The target is conjugal transfer protein TraD, from Pseudomonadota.

Target sequence: MRAWQVKRRERTRQLIELGGLVAKADLIELTGDDRAVILGLLVEAAAKLRGETREQQLLLWRRRGKRAFEDSPAPGSNGIFTSTV

Starting binder: VVEEFLDAVKRLSGGDSKWYQYFYVFMYEYFGGVEATPEIEAVLEDAARQIVAVHREAAAQGIEDLEQLSEEAMNQLVDILNDMRDRIEALQ

The two are predicted to dock like this:
């Protein structure tokens, strides 16, 4: 397999996994699958990361994300993948 | 093209599954501005059927979340999406 094909497969996997985060955050249900709202919230998040508080924001979101993984799966998702951080 | 694909996966999964959401980012990354044609719709439907087959096999094993998928199942999803992308690009 050529090197750029390996990178393409890894990128596709990354995009699938990012979709998994969208599902884990319950964004589709919370927004009623409103793609404009979903884009808007992502644009706001990106704006914070371009600002002066980027490092502080990354630390806060990392902590929240770790907590979300520890509490996952959400009730009713068959999840027993939760592990202690 | 994005909505048609995601709706097809949701429909073929029986409507109650969250599996279609796993492909949200991939679809917007590569097909956010692509218009559907009958030929493209056929490719989308075929890929959606293959994805649902992977989902049903995983569900039969008690796997419903993406992070629980075996490496083999994840590789199948990657192959299906990359093949779908290649086929659509060849039609354009």
């Amino acid at each position: 397999m050529r090197a750029w094909q390996v990178k393409r497969r890894e990128r596709t996997r990354q995009l699938i996994e990012l979709g998994g985060l969208v599902a884990k955050a319950d964004l589709i249900e919370l927004t009623g699958d409103d793609r404009a709202v979903i884009l808007g919230l992502l644009v706001e998040a990106a704006a914070k990361l371009r600002g002066e508080t980027r490092e502080q924001q990354l630390l806060l979101w990392r902590r929240r994300g770790k907590r979300a993984f520890e509490d996952s799966p959400a009730p009713g998702s068959n999840g027993i993948f939760t592990s202690t951080v | 093209v994005v909505e048609e694909f995601l709706d097809a996966v949701k429909r073929l999964s029986g409507g109650d599954s969250k599996w279609y959401q796993y492909f949200y980012v991939f679809m917007y990354e590569y097909f956010g501005g692509v218009e559907a044609t009958p030929e493209i719709e056929a490719v989308l439907e075929d890929a959606a059927r293959q994805i649902v087959a992977v989902h049903r096999e995983a569900a039969a094993q008690g796997i419903e979340d993406l992070e629980q998928l075996s490496e083999e199942a994840m590789n199948q999803l990657v192959d299906i999406l990359n093949d779908m992308r290649d086929r659509i690009e060849a039609l354009q």

All structures and outcomes here were computed rather than measured, with each effect judged by comparing predicted interfaces.

Trial 1 made three binder mutations: E to D at position 67, Q to D at 68 and N to E at 82. E67 had a salt bridge with target K24, Q68 skimmed a target loop, and N82 lay against target R8 and hydrogen-bonded to T12. The variant was about as good a predicted binder and was set aside. D67 kept its bridge and E82 added one to R8, while binder Q21 lost a hydrogen bond to target E29, so gains and losses may have cancelled.

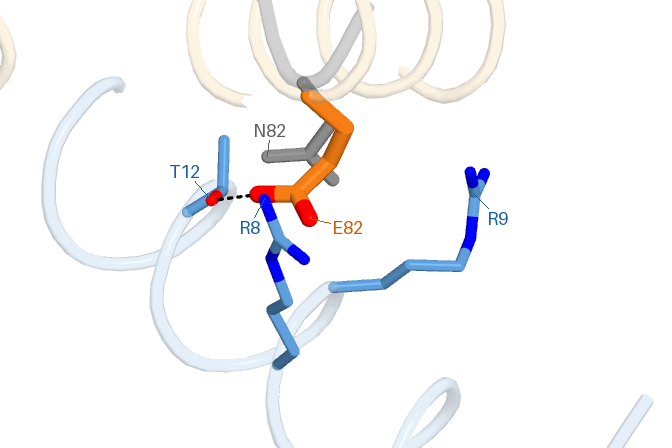
N to E at position 82 near target R8, R9 and T12, with the old side chain gray, the new one orange and target residues blue. Throughout, dashed lines are the polar contacts of just the one model drawn; the description keeps to bonds found in a majority of the models.

Trial 2 changed Y to R at position 30, D to K at 65 and Q to I at 68. Of these, only Y30 had a firm contact, with target L15. Predicted binding hardly moved, and the starting binder remained the working design. R30 let go of L15 and K65 sat near the like-charged target K24, apparently at little net cost.

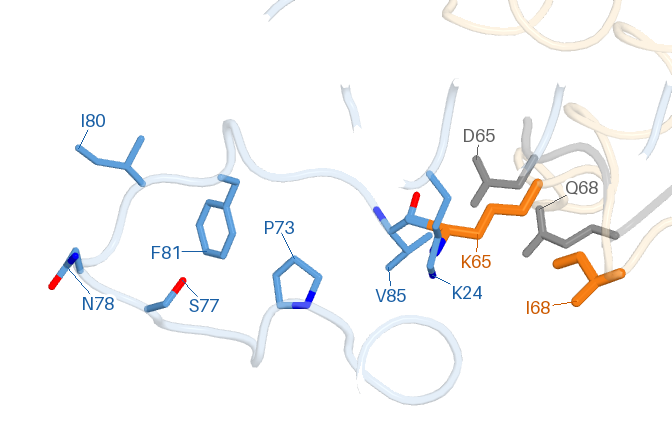
D to K at position 65 and Q to I at 68, with target K24, P73 and I80.

Trial 3 tried L to I at position 6, Y to E at 22 and D to Y at 65. L6 grazed target R35, Y22 covered G20 and A23, and D65 had no steady partner. This was a poorer predicted binder. Y65 reached target S72, but E22 left its patch for I16. Glycine and alanine offer a flat, nonpolar surface that probably suits a ring better than a carboxylate.

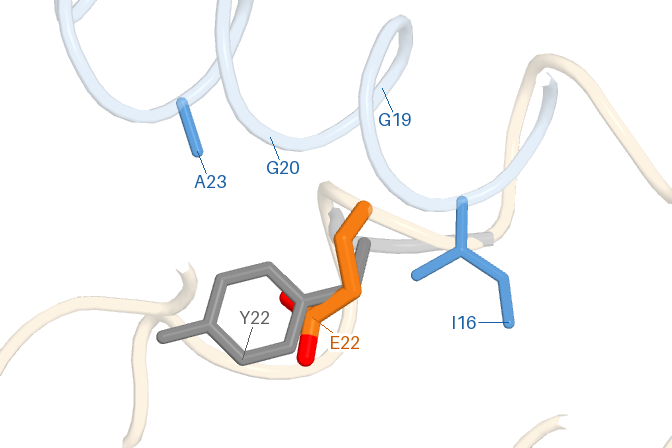
Y to E at position 22, with target I16, G19, G20 and A23.

Trial 4 combined K to Y at position 18, V to Y at 25, D to E at 79 and N to E at 82. K18 brushed target A23, V25 met L15 and L18, D79 paired with R9, and N82 held R8 and T12. A poorer predicted binder resulted, despite new salt bridges. Y25 extended to target G19 and L42, while binder Y24 lost target I28 and D33, suggesting that the bulkier residue displaced its neighbor.

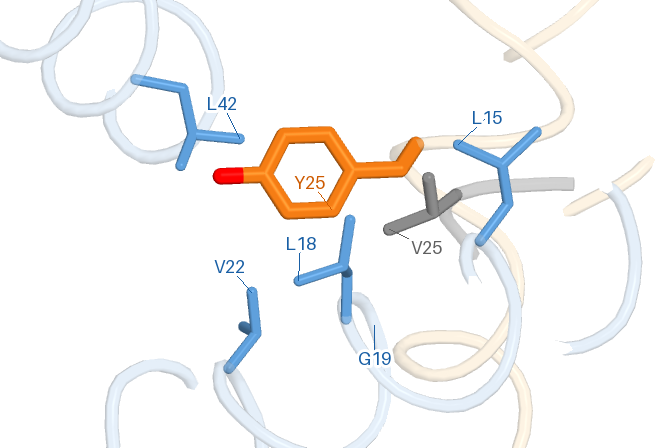
V to Y at position 25, with target L15, L18, G19 and L42.

In trial 5, the mutations were Y to W at position 20, F to Q at 26 and Y to H at 28. Y20 only skimmed target I28, F26 rested against T12 and L15, and Y28 against R35. The variant was a better predicted binder and became the working design. W20 settled onto target I28, Q26 kept L15 and H28 kept R35, while binder Y30 gained a hydrogen bond to target T12. The larger ring and the room freed at 26 may both have helped, but neither was tested alone.

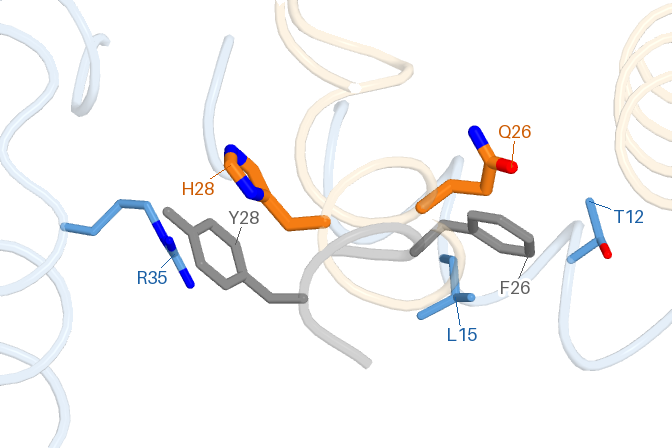
F to Q at position 26 and Y to H at 28, with target T12, L15 and R35.

Trial 6 changed K to Y at position 18, Y to F at 24, E to G at 29 and Y to M at 30. K18 was peripheral, Y24 touched target I28 and hydrogen-bonded to D33, and E29 and Y30 shared target L15 while bonding to R11 and T12, respectively. It was a much poorer predicted binder. The pose shifted, and none of the new residues held a steady contact. Phenylalanine lacks the hydroxyl for D33, and glycine may have loosened the helix.

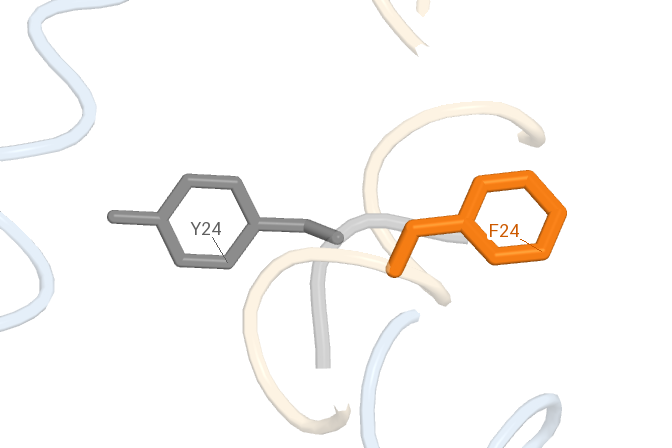
Y to F at position 24, with the old binder overlaid on the new pose and no target residue near enough to draw.

Trial 7 introduced Q to I at position 21, Y to W at 24, Y to Q at 30 and L to K at 66. Q21 had met target A23 and I28, Y24 held I28 and D33, Y30 held T12 and L15, and L66 touched I16. The prediction was for a far poorer binder. In a shifted pose, W24 reached target I38, L39 and L42, while K66 left I16. The new hydrophobic contacts seemingly did not repay the loss of the original fit.

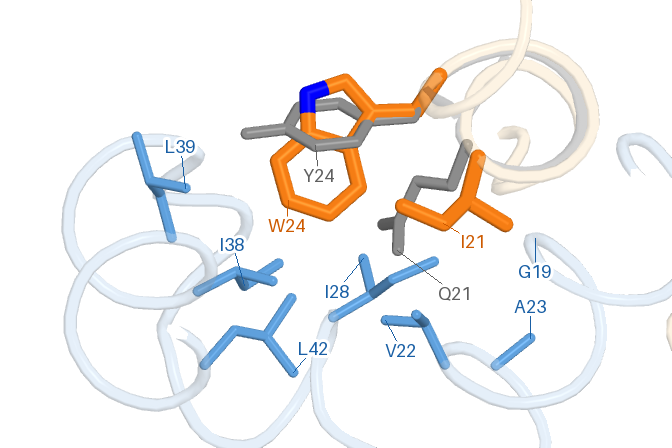
Q to I at position 21 and Y to W at 24, with the old binder overlaid on the new pose near target I28, I38 and L42.

Trial 8 tried Y to I at position 22, E to M at 67, V to Y at 78 and D to H at 86. Y22 covered target G20 and A23, V78 nestled among R9, T12 and R13, and E67 and D86 paired with K24 and R8. This made a much poorer predicted binder, with no reliable placement on the target. Removing the acids while crowding a snug valine site could explain it.

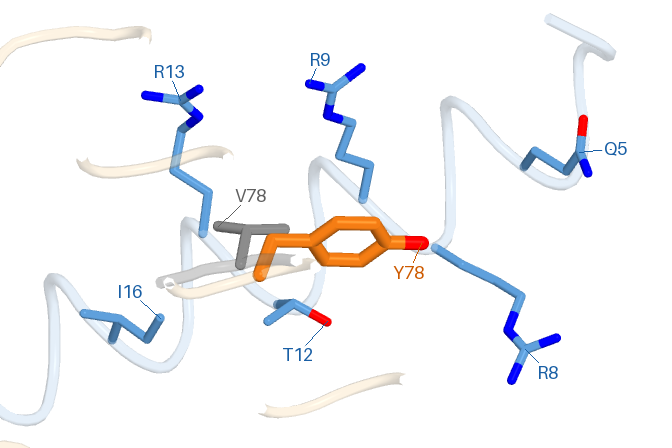
V to Y at position 78, with target R9, T12, R13 and I16.

Trial 9 swapped H to Y at position 28, L to I at 66 and E to D at 67, where the binder contacted target R35, I16 and K24, respectively. The variant was a far poorer predicted binder. Y28 and I66 kept their partners, but the shorter D67 scarcely reached K24, and binder Y30 lost its bond to target T12. These modest changes do not explain so large a drop, especially as D67 was tolerated in trial 1.

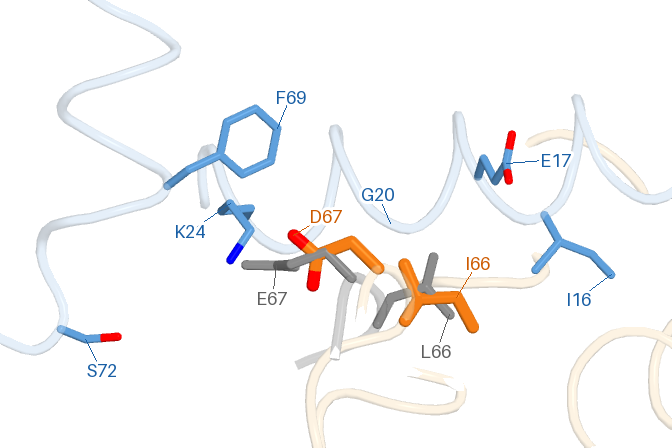
E to D at position 67 and L to I at 66, with target I16, K24 and F69.

Trial 10 brought Q to M at position 21, Y to R at 22, Q to N at 68 and N to D at 82. Q21 and Y22 shared target A23, Q68 was free, and N82 held target R8 and T12. Out came a much poorer predicted binder. D82 gained a bridge to R8, but R22 made only glancing contacts, and binder W20 and Y24 both lost target I28. M21 now touched I28 along with V22 and I38, perhaps displacing those rings.

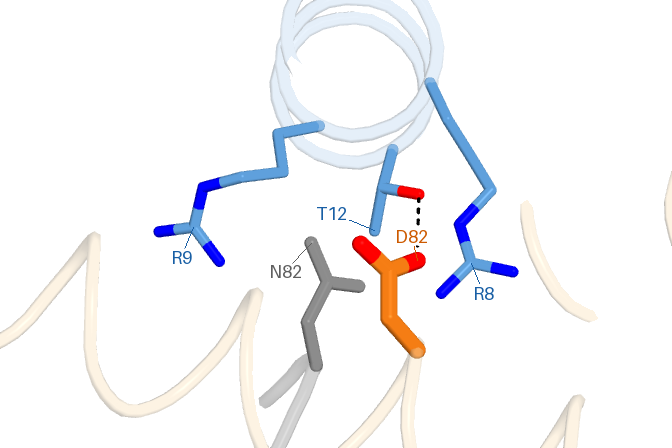
N to D at position 82, with target R8, R9 and T12.

Trial 11 changed H to A at position 28, E to R at 67 and E to D at 71. H28 lay against target R35, while the glutamates paired with K24 and R13. It proved a far poorer predicted binder. D71 kept its bridge, but A28 lost R35, and R67 met target F69 without pairing with K24. The shortened side chain and the reversed charge are both plausible causes.

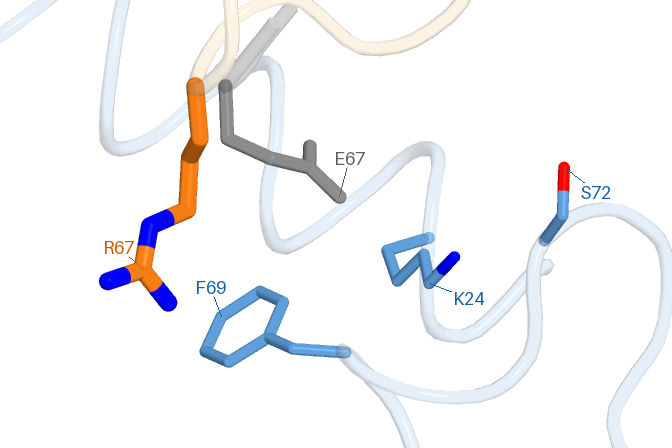
E to R at position 67, with target K24, F69 and S72.

Trial 12 combined Y to F at position 22, E to Y at 29, Q to R at 68 and E to V at 71. Y22 covered target G20 and A23, E29 touched L15 and paired with R11, Q68 was free, and E71 paired with R13. A better predicted binder emerged and became the working design. F22 kept A23, Y29 lay against L15, R68 brushed I80 and V71 had no steady partner, while binder F23 gained target I16. Nonpolar packing may have outweighed the lost salt bridges.

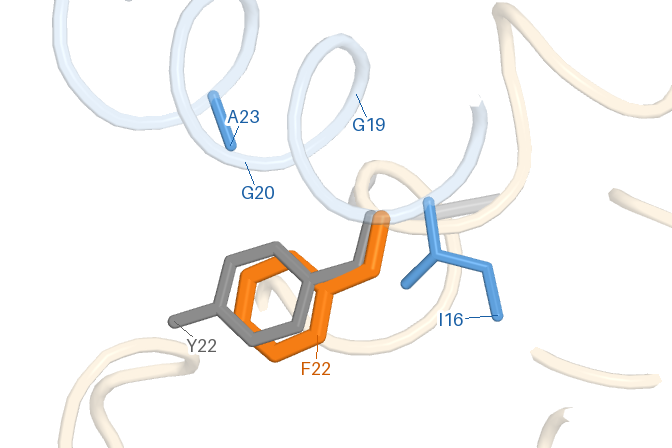
Y to F at position 22, with target I16, G19, G20 and A23.

Trial 13 made Y to A at position 24, Q to N at 26, Y to M at 29 and L to F at 66. Y24 touched target I28, D33 and I38, Q26 and Y29 shared L15, and L66 met I16. The result was a much poorer predicted binder that could not be docked with confidence. Alanine removes both the ring and the hydroxyl of Y24, making it a likely contributor.

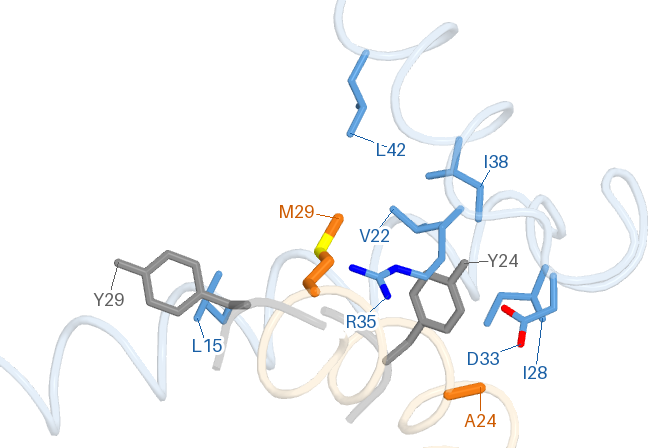
Y to A at position 24 and Y to M at 29, with target L15, I28, D33 and I38.

Trial 14 tried F to L at position 22, R to D at 68, M to F at 74 and N to Q at 82. F22 touched target A23, R68 grazed I80, M74 spanned R13 and I16, and N82 held R8 and T12. This was a poorer predicted binder. L22 made only light contacts, and Q82 lost a backbone hydrogen bond with R8. F74 added target E17, but binder F23 and L66 lost I16, perhaps crowded out by the rigid ring.

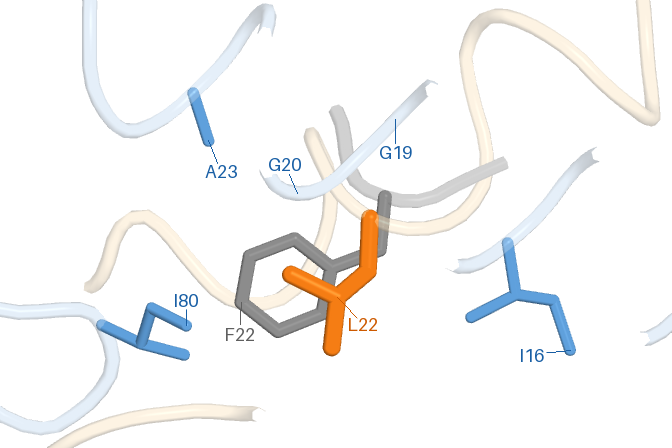
F to L at position 22, with target I16, G20 and A23.

Trial 15 changed Q to L at position 21, L to F at 66, R to S at 68 and M to F at 74. Q21 met target A23 and I28, R68 brushed I80, and L66 and M74 converged on I16. The variant was a far poorer predicted binder, and its position was uncertain. Two added rings may have been too much for the space around I16.

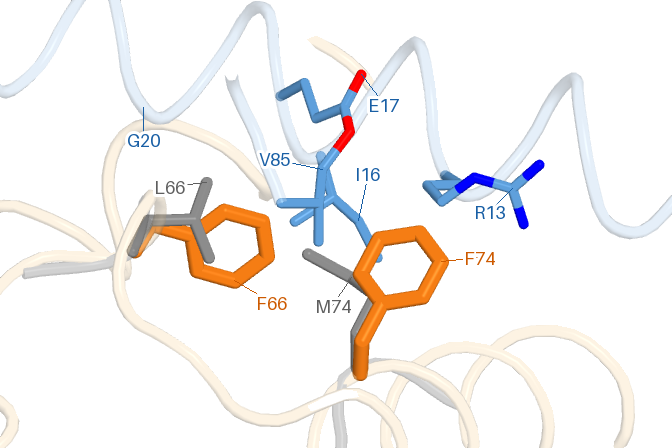
M to F at position 74 and L to F at 66, overlaid on the earlier pose near target R13, I16 and E17.

Trial 16 introduced K to L at position 18, Y to F at 24 and Y to E at 29. K18 skimmed target A23, Y24 hydrogen-bonded to D33 beside I28 and I38, and Y29 touched L15. It gave a much poorer predicted binder. E29 regained target R11, but F24 moved to R35, and binder W20 lost target I28. Since an earlier working design carried E29, suspicion falls more on the missing hydroxyl.

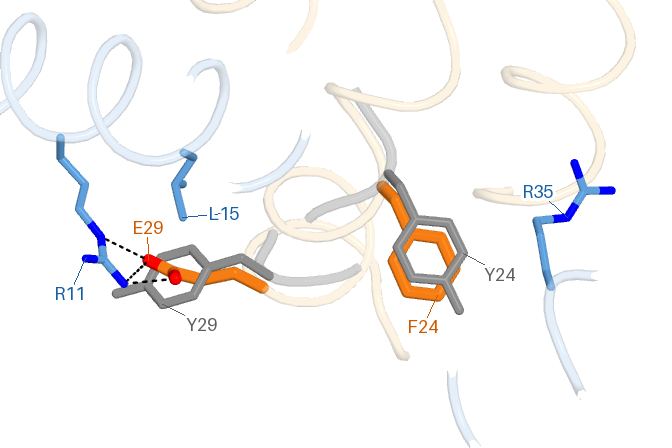
Y to F at position 24 and Y to E at 29, with the old binder overlaid on the new pose near target R11, L15 and R35.

Trial 17 combined Q to T at position 21, V to K at 25, E to M at 67 and V to F at 78. Q21 touched target A23 and I28, V25 met L18 and G19, E67 paired with K24, and V78 sat among R9, T12 and R13. The model predicted a far poorer binder and found no dependable pose. Burying a lysine, losing a salt bridge and enlarging position 78 could each have hurt.

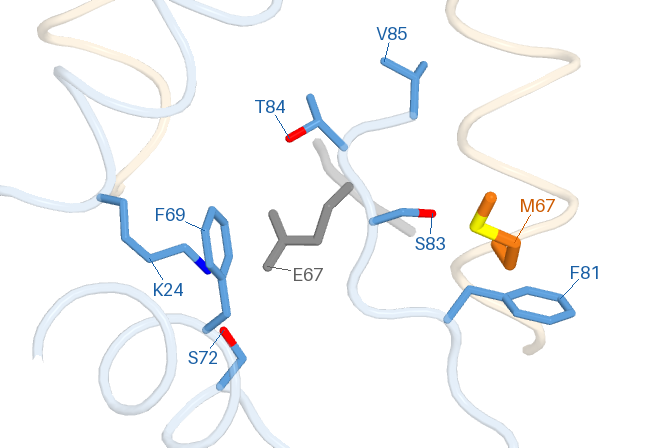
E to M at position 67, overlaid on the earlier pose near target K24, F69 and S72.

Trial 18 made F to Y at position 22, Q to F at 26 and N to D at 82, where the old residues touched target A23, L15, and R8 with T12, respectively. It was neither a better nor a poorer predicted binder, so the working design stayed. Y22 regained target G20, F26 regained T12 and D82 bridged to R8, while binder F23 lost target I16. Restoring both starting residues without a net penalty suggests that other mutations mattered to the earlier gains, unless D82 compensated.

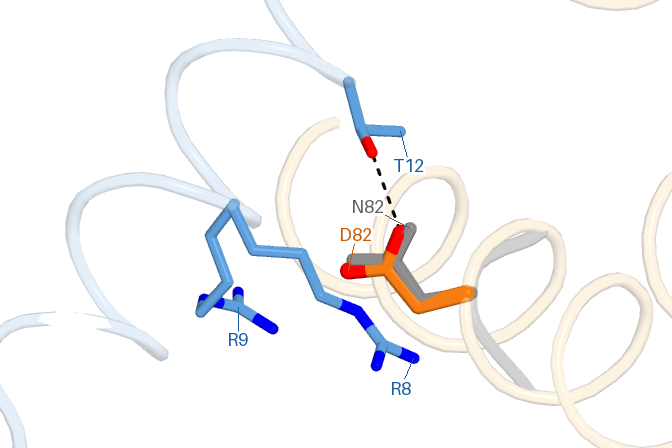
N to D at position 82, with target R8, R9 and T12.

Trial 19 tried F to L at position 22, V to I at 25, M to F at 74 and D to H at 86. F22 touched target A23, V25 met L18 and G19, M74 spanned R13 and I16, and D86 paired with R8. This was a much poorer predicted binder, lacking a trustworthy pose. L22 and F74 had already appeared in a milder decline, so extra bulk at 25 or the lost acid may have deepened it.

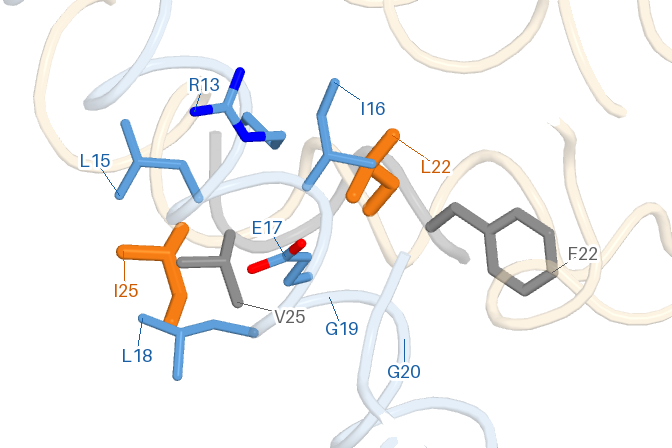
V to I at position 25 and F to L at 22, overlaid on the earlier pose near target L15, L18, G19 and G20.

The best design came from trial 12, carrying W20, Q26 and H28 from trial 5 along with F22, Y29, R68 and V71. It was a far better predicted binder than the start, with a confidently modelled interface.

Final binder: VVEEFLDAVKRLSGGDSKWWQFFYVQMHYYFGGVEATPEIEAVLEDAARQIVAVHREAAAQGIEDLERLSVEAMNQLVDILNDMRDRIEALQ

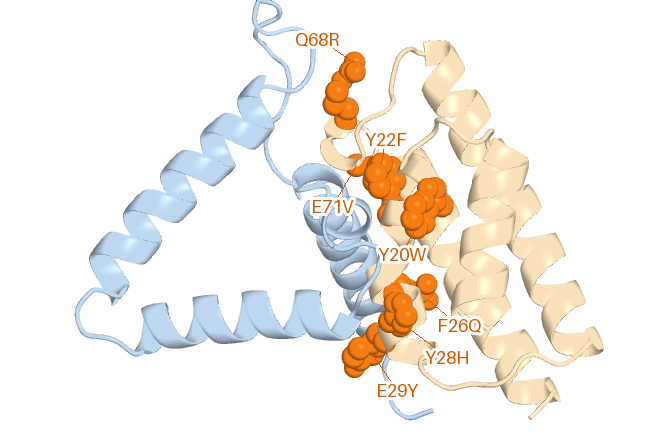
The final complex, with the target pale blue, the binder pale orange and side chains that differ from the start as orange spheres.

Because mutations came in groups, the lessons for single positions are inferences. On the binder's second helix, the predictions favor aromatic rings over nonpolar target surface: W20 against I28, F or Y at 22 against A23, and Y29 against L15. They also favor Y24 with its hydroxyl toward target D33, Q21 beside target A23, a compact V25 against target L18 and G19, and H28 against target R35.

On the loop and fourth helix, the predictions favor L66 and flexible M74 around target I16, and a small V78 beside target T12. Acids at 67, 79 and 86 complement target K24, R9 and R8, while position 82 accepts N, D or E. The changes to avoid are a charge at 22, replacement of Y24, extra bulk at 25, 66, 74 or 78, and loss of the acid at 67 or 86. Added salt bridges did not rescue variants that disturbed the central packing.